Interviewer: The target is a bacterial helix-turn-helix protein, and its sequence is: MRNICEKFGDNVRKFRSKMKLSQEELAGRCELHRTYISAVERGLRSVSLKNIEILARELKIEIYQLFIFEEEKNDE
The starting binder, a 71-residue minibinder, is: MSKEEVLRMIAEKILRKLLENPPSPDQLEKIREEFEEEVEKFIEEYGDPDEEFIEEVKEIADFIFEAFKDN

Co-folded model of the target and the binder:
């Protein structure tokens, strides 16, 4: 079973890709470094509450959507 | 109640409360206790949801509370 940081990171990557943003572009919008975004997406670091809010805002989603972990999808 | 609906409720209750009125460390502990009580009531009300799902919900809550405590 993957840990919560990995599940959260998968969602960040998913929503970033839907918006067609690079890690660098998302990092710039959040005023964060690209390596931070990369580490978050890979589940290598936790995220502060403030940064969770910023990520949701810049990804144009609600915060709770980052916590809906889908393990099996029929199509994408 | 679906997994998504439960997560939406939890995220909205916890995050709204923490973001709108940032608690002191003492108040944070009380909020955590209240959240755990709400999870217990949810389980009693809707029978026995999948125990793995309940653990996942508690992990998400812990993640959110730890993110708030982080410097």
């Amino acid at each position: 079973m993957r840990n919560i940081c990995e599940k959260f990171g998968d969602n960040v990557r998913k929503f970033r890709s839907k918006m067609k943003l690079s890690q660098e572009e998302l990092a710039g919008r959040c005023e964060l470094h690209r390596t931070y975004i990369s580490a978050v997406e890979r589940g290598l670091r936790s995220v502060s509450l403030k940064n969770i809010e910023i990520l949701a805002r810049e990804l144009k989603i609600e915060i709770y959507q980052l916590f809906i972990f889908e393990e099996e999808k029929n199509d994408e | 109640m679906s997994k998504e609906e439960v997560l939406r409720m939890i995220a909205e209750k916890i995050l709204r409360k923490l973001l709108e009125n940032p608690p002191s460390p003492d108040q944070l502990e009380k909020i955590r206790e209240e959240f755990e009580e709400e999870v217990e009531k949810f389980i009693e009300e809707y029978g026995d949801p999948d125990e793995e799902f309940i653990e996942e919900v508690k992990e998400i809550a812990d993640f959110i509370f730890e993110a708030f405590k982080d410097n």
Nothing here has been tested in the lab: the structures and every effect on binding are a model's predictions. The first design carries one mutation in the binder's helix 3, Ile60 to Trp. What does Ile60 do beforehand?

Designer: It sits against two aromatic residues of the target, Phe67 and Phe69. The mutation is predicted to be damaging, so the starting binder remains the best design so far. The model gives no reliable placement for Trp60; its much larger side chain may simply not fit where isoleucine does.

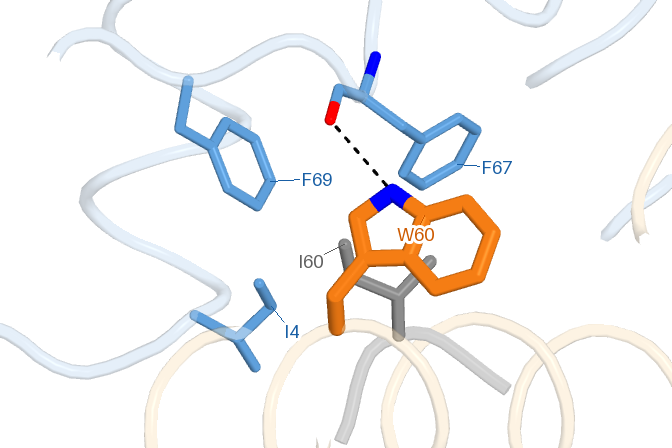
Ile60 to Trp, with the old side chain in gray, the new one in orange and the target's Ile4, Phe67 and Phe69 in blue. In every panel, a dashed line is a polar contact in that particular model; the text follows the consensus of the predictions, so the two can differ.

Interviewer: Next come two mutations together, Glu4 to Val in helix 1 and Ala67 to Ile near the end of helix 3.

Designer: Glu4 rests on the target's Ile68. Ala67 touches the target's Ser48 and Leu49, and its backbone hydrogen-bonds with Leu49's backbone. The pair is predicted to be tolerated, with affinity about level, and it isn't carried forward. Val4 now meets the target's Glu70, while Ile67 reaches Ser48, Leu49, Ile52 and Phe67. Ile60, however, loses its contact with Phe67, so the gains and losses may roughly cancel.

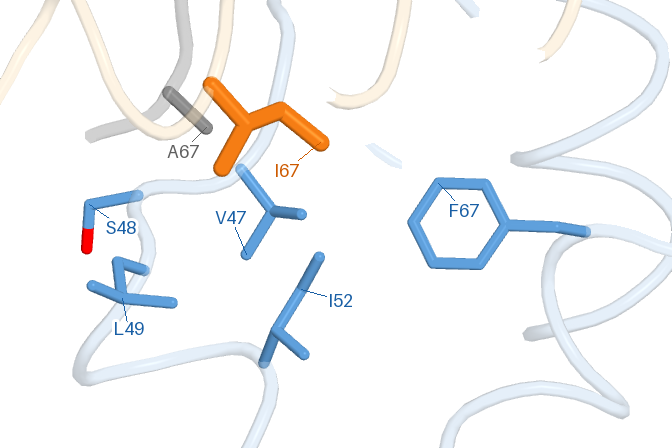
Ala67 to Ile, beside the target's Val47, Ser48, Leu49, Ile52 and Phe67.

Interviewer: Leu15 to Asn, in the middle of helix 1?

Designer: Leu15 lies against the target's Ile63. By the model, the new version is less likely to bind, and the best design so far is unchanged. Asn15 has no trustworthy position, but a polar side chain is probably a poor partner for a greasy isoleucine.

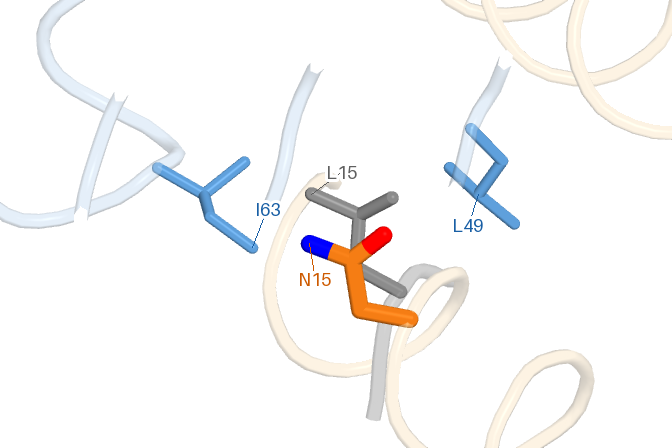
Leu15 to Asn, with the target's Leu49 and Ile63.

Interviewer: Now Ala67 to Gly, joined by Asn71 to Gln at the binder's final residue.

Designer: Ala67 has the contacts I described, and Asn71 has no lasting contact with the target. Predicted affinity rises, and this becomes the best design so far. Gly67 only grazes the target's Val47, Ser48 and Leu49. Gln71 lies on Ser48 and Leu49, and its side chain hydrogen-bonds to the backbone of Leu49 and Lys50. Glu4 also gains a hydrogen bond to the target's Tyr64. The new polar contacts may help, but the two mutations can't be credited separately.

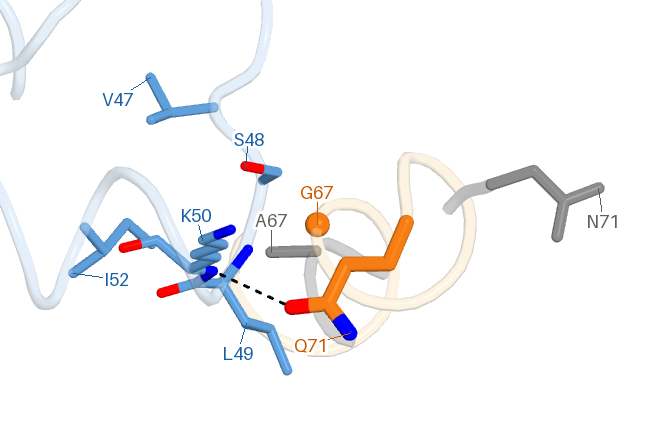
Ala67 to Gly and Asn71 to Gln, near the target's Val47, Ser48, Leu49, Lys50 and Ile52.

Interviewer: On that design, Lys3 to Val in helix 1 is combined with Glu59 to Gln in helix 3.

Designer: Lys3 makes only slight contact with the target's Phe69. Glu59 touches Ile4 and forms a salt bridge with Lys7, both on the target. This version underperforms in silico and is dropped. Val3 has no steady contact, and Gln59 only brushes Ile4 and Lys7. Glutamine carries no charge, so losing the salt bridge is a likely factor, though Lys3 changes too.

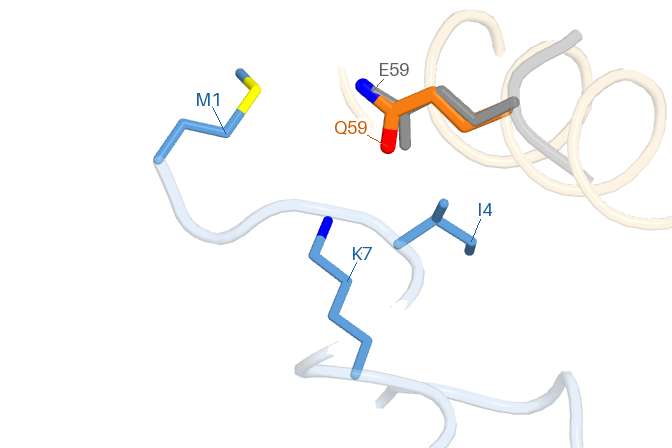
Glu59 to Gln, with the target's Met1, Ile4 and Lys7.

Interviewer: And Glu59 to Asp, on its own?

Designer: The starting point is the same: contact with Ile4 and a salt bridge with Lys7. This one is predicted to be tolerated, neither helping nor hurting noticeably, so the best design so far stays. Asp59 is shorter and only skims Ile4, with no salt bridge in the model. Keeping a negative charge near Lys7 may be enough to hold the prediction level.

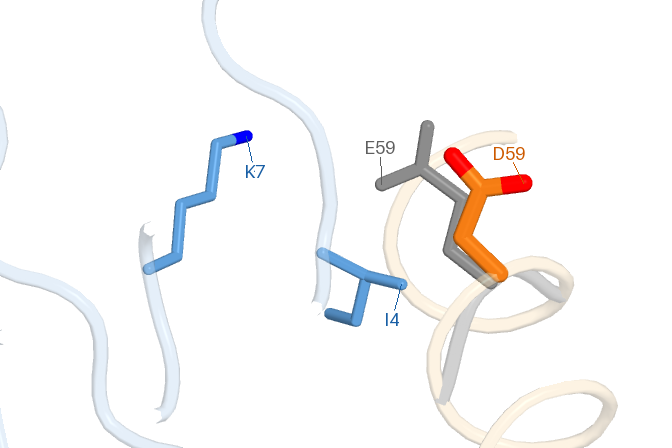
Glu59 to Asp, with the target's Ile4 and Lys7.

Interviewer: Then Lys3 to Asp, together with Phe63 to Leu in helix 3.

Designer: Lys3 again has just its light touch on Phe69. Phe63 is far more involved, meeting the target's Ile4, Cys5, Phe8, Val47, Ile52 and Phe67. Predicted affinity falls sharply, and the design is not kept. Neither new side chain is placed reliably. Leucine is smaller than phenylalanine and not aromatic, so it may fill this nonpolar site less well, but the reversed charge at position 3 could contribute.

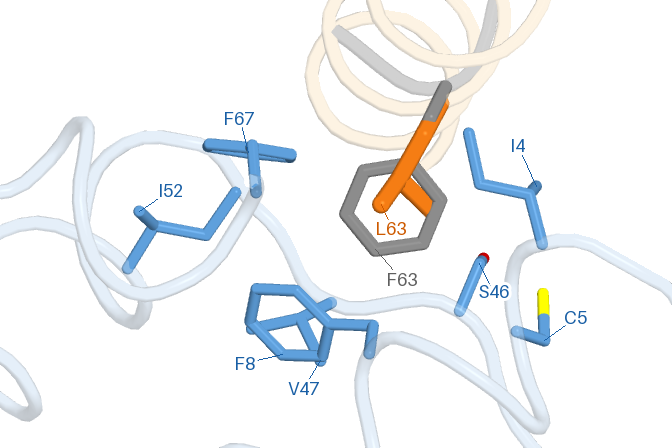
Phe63 to Leu, among the target's Ile4, Cys5, Phe8, Ser46, Val47, Ile52 and Phe67.

Interviewer: The next pair returns to the end of the binder: Gly67 to Phe and Gln71 to Asp.

Designer: Gly67 makes faint contact with Val47, Ser48 and Leu49 of the target, while Gln71 holds the backbone of Leu49 and Lys50. The combination is expected to hurt, and the best design so far stands. The model can't settle where either new residue goes. Phenylalanine is much bulkier than glycine, and aspartate is shorter than glutamine and charged; either could disturb this edge.

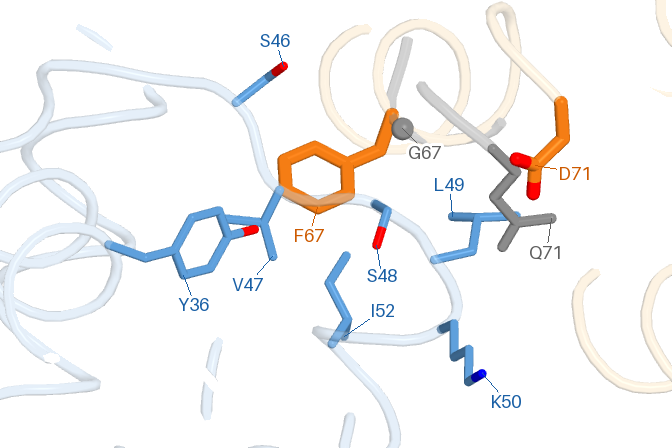
Gly67 to Phe and Gln71 to Asp, laid onto the earlier design's pose, with the target's Tyr36, Ser46, Val47, Ser48, Leu49, Lys50 and Ile52.

Interviewer: Position 59 again, this time Glu59 to Tyr.

Designer: Glu59 still has its salt bridge with the target's Lys7 and its contact with Ile4. Tyrosine here is predicted to be badly damaging, so glutamate stays. Its pose is uncertain, but it is bulkier and lacks glutamate's negative charge, which probably suits Lys7 poorly.

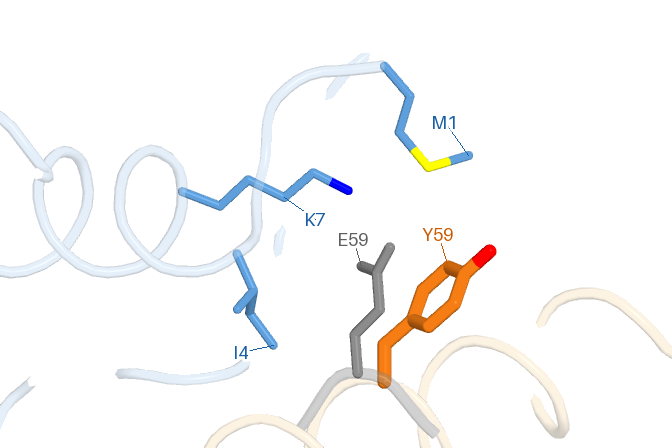
Glu59 to Tyr, with the target's Met1, Ile4 and Lys7.

Interviewer: Leu15 to Asn comes back, now with Phe68 to Trp in helix 3.

Designer: In the best design so far, Leu15 touches the target's Leu49 and Ile63, and Phe68 also rests on Leu49. By the model, the double mutant is far less likely to bind, and it goes no further. Neither replacement has a dependable pose. Asparagine's polarity again looks ill-suited to nonpolar neighbors, but how much the larger tryptophan adds is unclear.

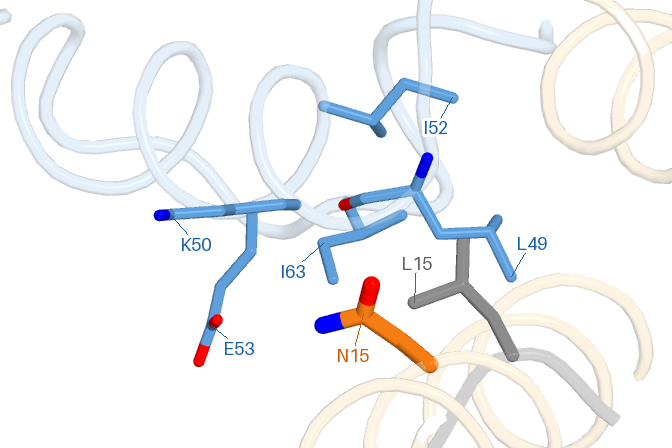
Leu15 to Asn, with the target's Leu49, Lys50, Ile52, Glu53 and Ile63.

Interviewer: What about Leu19 to Thr in helix 1 with Phe63 to Gln in helix 3?

Designer: Leu19 touches the target's Leu49 and Glu53, and Phe63 has its broad set of nonpolar contacts. This pair underperforms by a wide margin in silico, leaving the best design unchanged. The new side chains can't be located with confidence. Both are more polar than the ones they replace, which likely costs nonpolar contact, though the shares can't be separated.

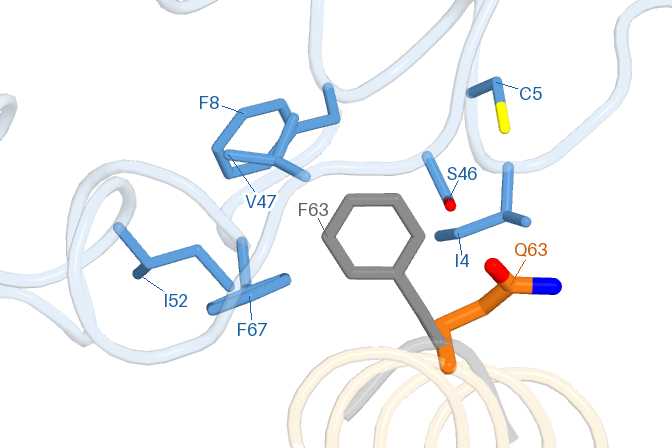
Phe63 to Gln, laid onto the earlier design's pose, with the target's Ile4, Cys5, Phe8, Ser46, Val47, Ile52 and Phe67.

Interviewer: Lys3 to Glu, paired with Gln71 to Trp?

Designer: Lys3 barely meets Phe69, whereas Gln71 contacts Ser48 and Leu49 and hydrogen-bonds to the target's backbone at Leu49 and Lys50. Predicted affinity drops heavily, and the pair is rejected. Where the new residues sit is unresolved. Tryptophan is larger and less polar than glutamine, so it may not replace those hydrogen bonds, but the charge reversal at position 3 is mixed in.

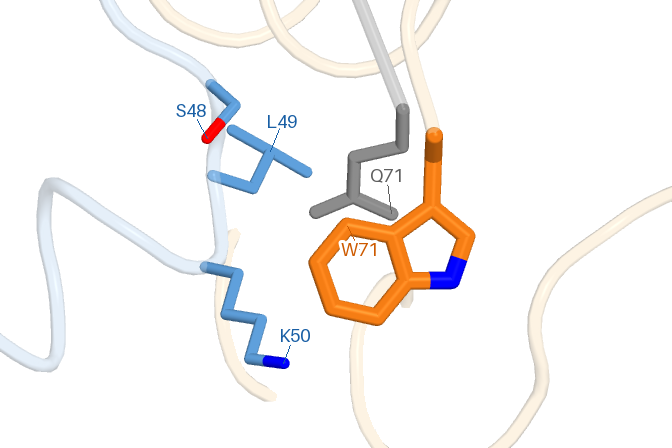
Gln71 to Trp, laid onto the earlier design's pose, with the target's Ser48, Leu49 and Lys50.

Interviewer: Glu4 to Trp, alone in helix 1.

Designer: Glu4 now touches the target's Tyr64 and hydrogen-bonds to it. The mutation is predicted to be severely damaging, so Glu4 remains. Trp4 has no clear pose; its bulk, or the loss of glutamate's charge and hydrogen bond, may be to blame.

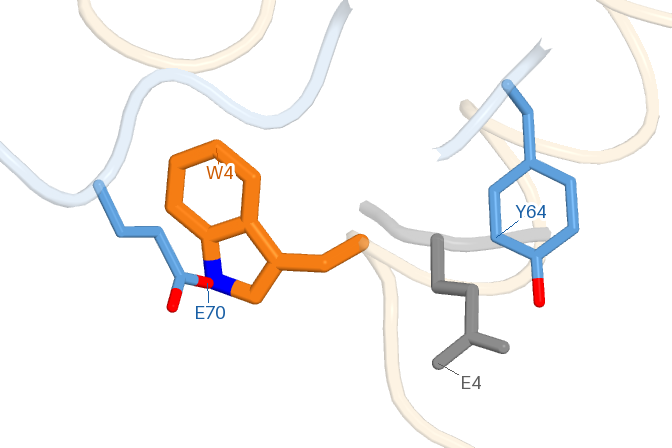
Glu4 to Trp, with the target's Tyr64 and Glu70.

Interviewer: Two more together: Leu15 to Val in helix 1 and Asp70 to Met at the end of helix 3.

Designer: Leu15 touches the target's Leu49 and Ile63, and Asp70 hydrogen-bonds to Ser46. The design outperforms its parent in silico and becomes the best design so far. Val15 keeps both of leucine's contacts, while Met70 lies across the target's Ser46, Val47 and Ser48. Methionine's longer, nonpolar side chain may add useful contact, but the gain belongs to the pair.

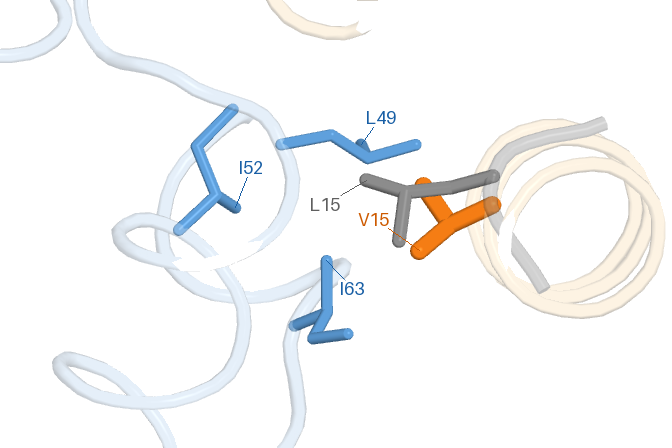
Leu15 to Val, with the target's Leu49, Ile52 and Ile63.

Interviewer: From there, Val15 to Pro, still within helix 1.

Designer: Val15 rests on Leu49 and Ile63. Proline is predicted to be strongly advantageous, and this is now the best design so far. Pro15 keeps only the Leu49 contact, and Glu4 loses its contacts with Tyr64 and Ile68. In exchange, Ala11's backbone hydrogen-bonds with Tyr64's backbone, Ala11 reaches Phe67, and Glu12 touches Glu62. Proline can't make the usual helix hydrogen bond back to residue 11, which may leave Ala11's backbone free to pair with the target.

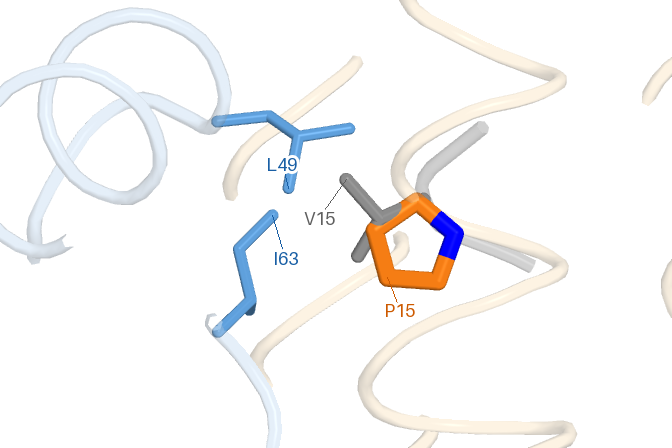
Val15 to Pro, with the target's Leu49 and Ile63.

Interviewer: Glu4 to Ile, with Ile43 to Ala in helix 2?

Designer: Neither original residue has a steady contact with the target now. Even so, the pair is expected to hurt, and it isn't adopted. Ile4 settles on Tyr64, Ala43 touches nothing, and Arg8 loses its hydrogen bond to Tyr64. That loss may matter more than the added nonpolar contact, but a role for position 43 can't be excluded.

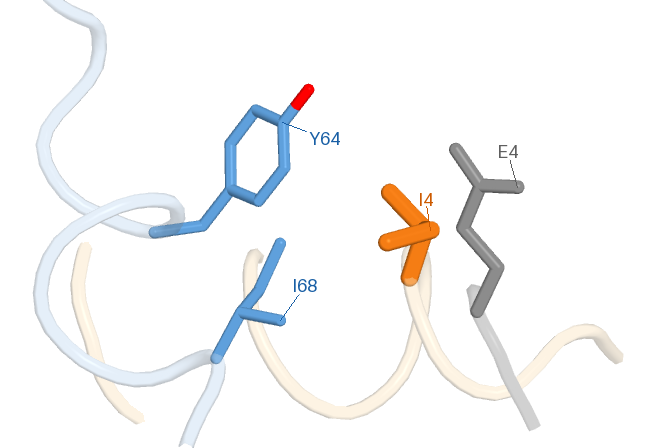
Glu4 to Ile, with the target's Tyr64 and Ile68.

Interviewer: Glu12 to Met, in helix 1.

Designer: Glu12 contacts the target's Glu62, Ile63 and Tyr64, and its side chain hydrogen-bonds to the backbone of Ile63 and Tyr64. It does this despite the like charge of Glu62 nearby. Predicted affinity falls steeply, so glutamate is retained. Met12 just grazes Glu62, and Arg16 loses its contact with Ile63. Methionine can't readily replace glutamate's hydrogen bonds, which is the likeliest cause.

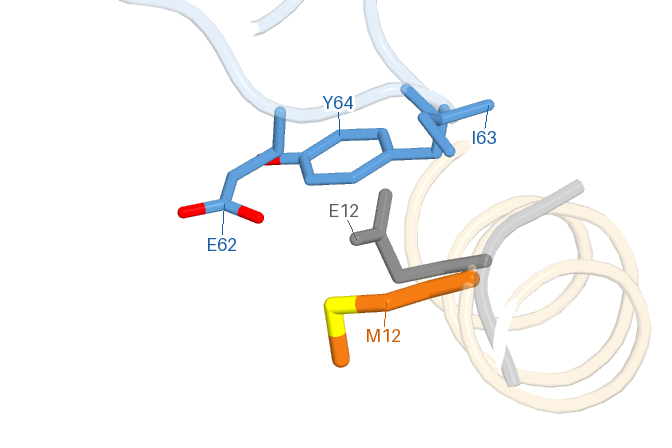
Glu12 to Met, with the target's Glu62, Ile63 and Tyr64.

Interviewer: And Glu56 to Ser, in helix 3?

Designer: Glu56 lies against the target's Phe69. The swap is predicted to be tolerated, with no real change, and the best design so far is kept. The smaller Ser56 hardly meets Phe69, so that contact probably contributes little.

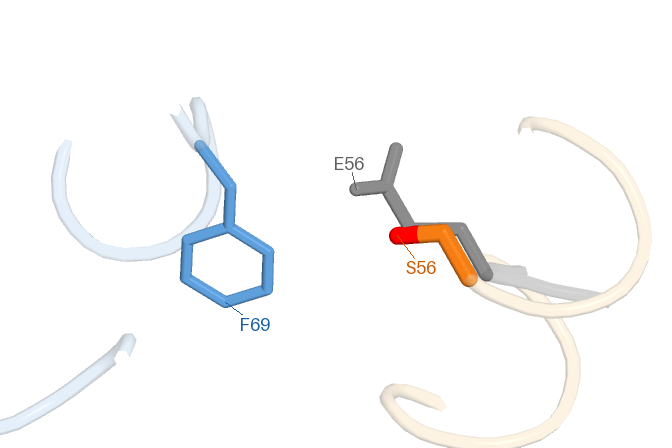
Glu56 to Ser, with the target's Phe69.

Interviewer: Leu7 to Val, in helix 1.

Designer: Leu7 has only glancing contact with the target's Tyr64, Phe67 and Ile68. Yet valine is predicted to be very damaging, and leucine stays. Val7 actually sits more firmly on Phe67 and Ile68, so its own contacts don't explain the result. The losses lie nearby: Arg8's hydrogen bond to Tyr64, Ala11's backbone hydrogen bond and Glu12's contact with Glu62. A small change in size may shift the helix's fit.

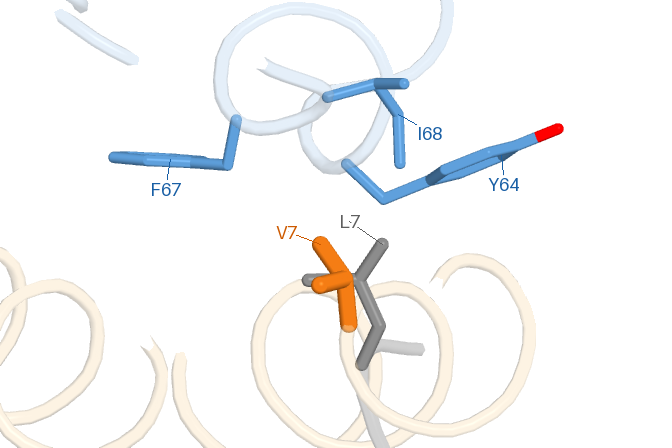
Leu7 to Val, with the target's Tyr64, Phe67 and Ile68.

Interviewer: So which design comes out on top overall?

Designer: The one that gains Pro15. Against the starting binder it carries Leu15 to Pro, Ala67 to Gly, Asp70 to Met and Asn71 to Gln, and it is predicted to bind far better. Its sequence is: MSKEEVLRMIAEKIPRKLLENPPSPDQLEKIREEFEEEVEKFIEEYGDPDEEFIEEVKEIADFIFEGFKMQ

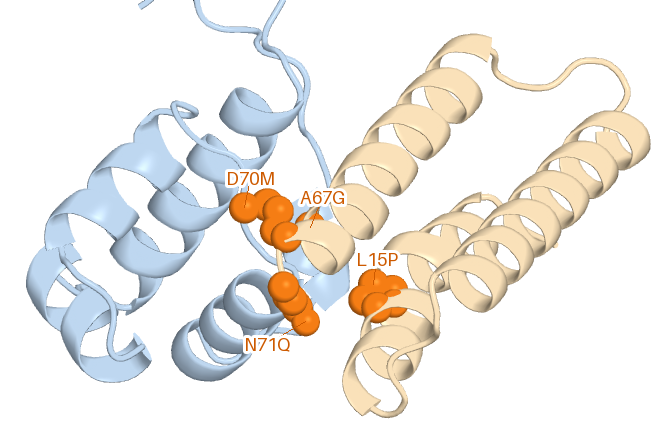
The whole complex, with the target in pale blue, the binder in pale orange and the side chains that differ from the start as orange spheres.

Interviewer: What, then, does this target want from a binder?

Designer: The predictions favor a nonpolar core framed by well-placed polar groups. Phe63 is the center of that core, among Ile4, Phe8, Ile52 and Phe67 of the target; leucine and glutamine there both appear in strongly losing pairs, so an aromatic looks best, though neither was tried alone. Ile60 also belongs to the core, and tryptophan is disfavored there. Leu18, Leu19 and Phe68 cover the target's Leu49.

On helix 1, keep Leu7 and Glu12, whose single replacements are both predicted to cost a lot. Position 15 favors proline over valine, and asparagine is disfavored. At position 4, avoid tryptophan. Position 59 seems to want an acid facing Lys7: aspartate is tolerated, tyrosine is not. Position 56 is more forgiving.

At the binder's end, small Gly67, nonpolar Met70 and hydrogen-bonding Gln71 look favorable, but each arrived with a partner, so their separate worth remains open. Above all, avoid putting polar groups against the nonpolar core, or bulk where the fit is close.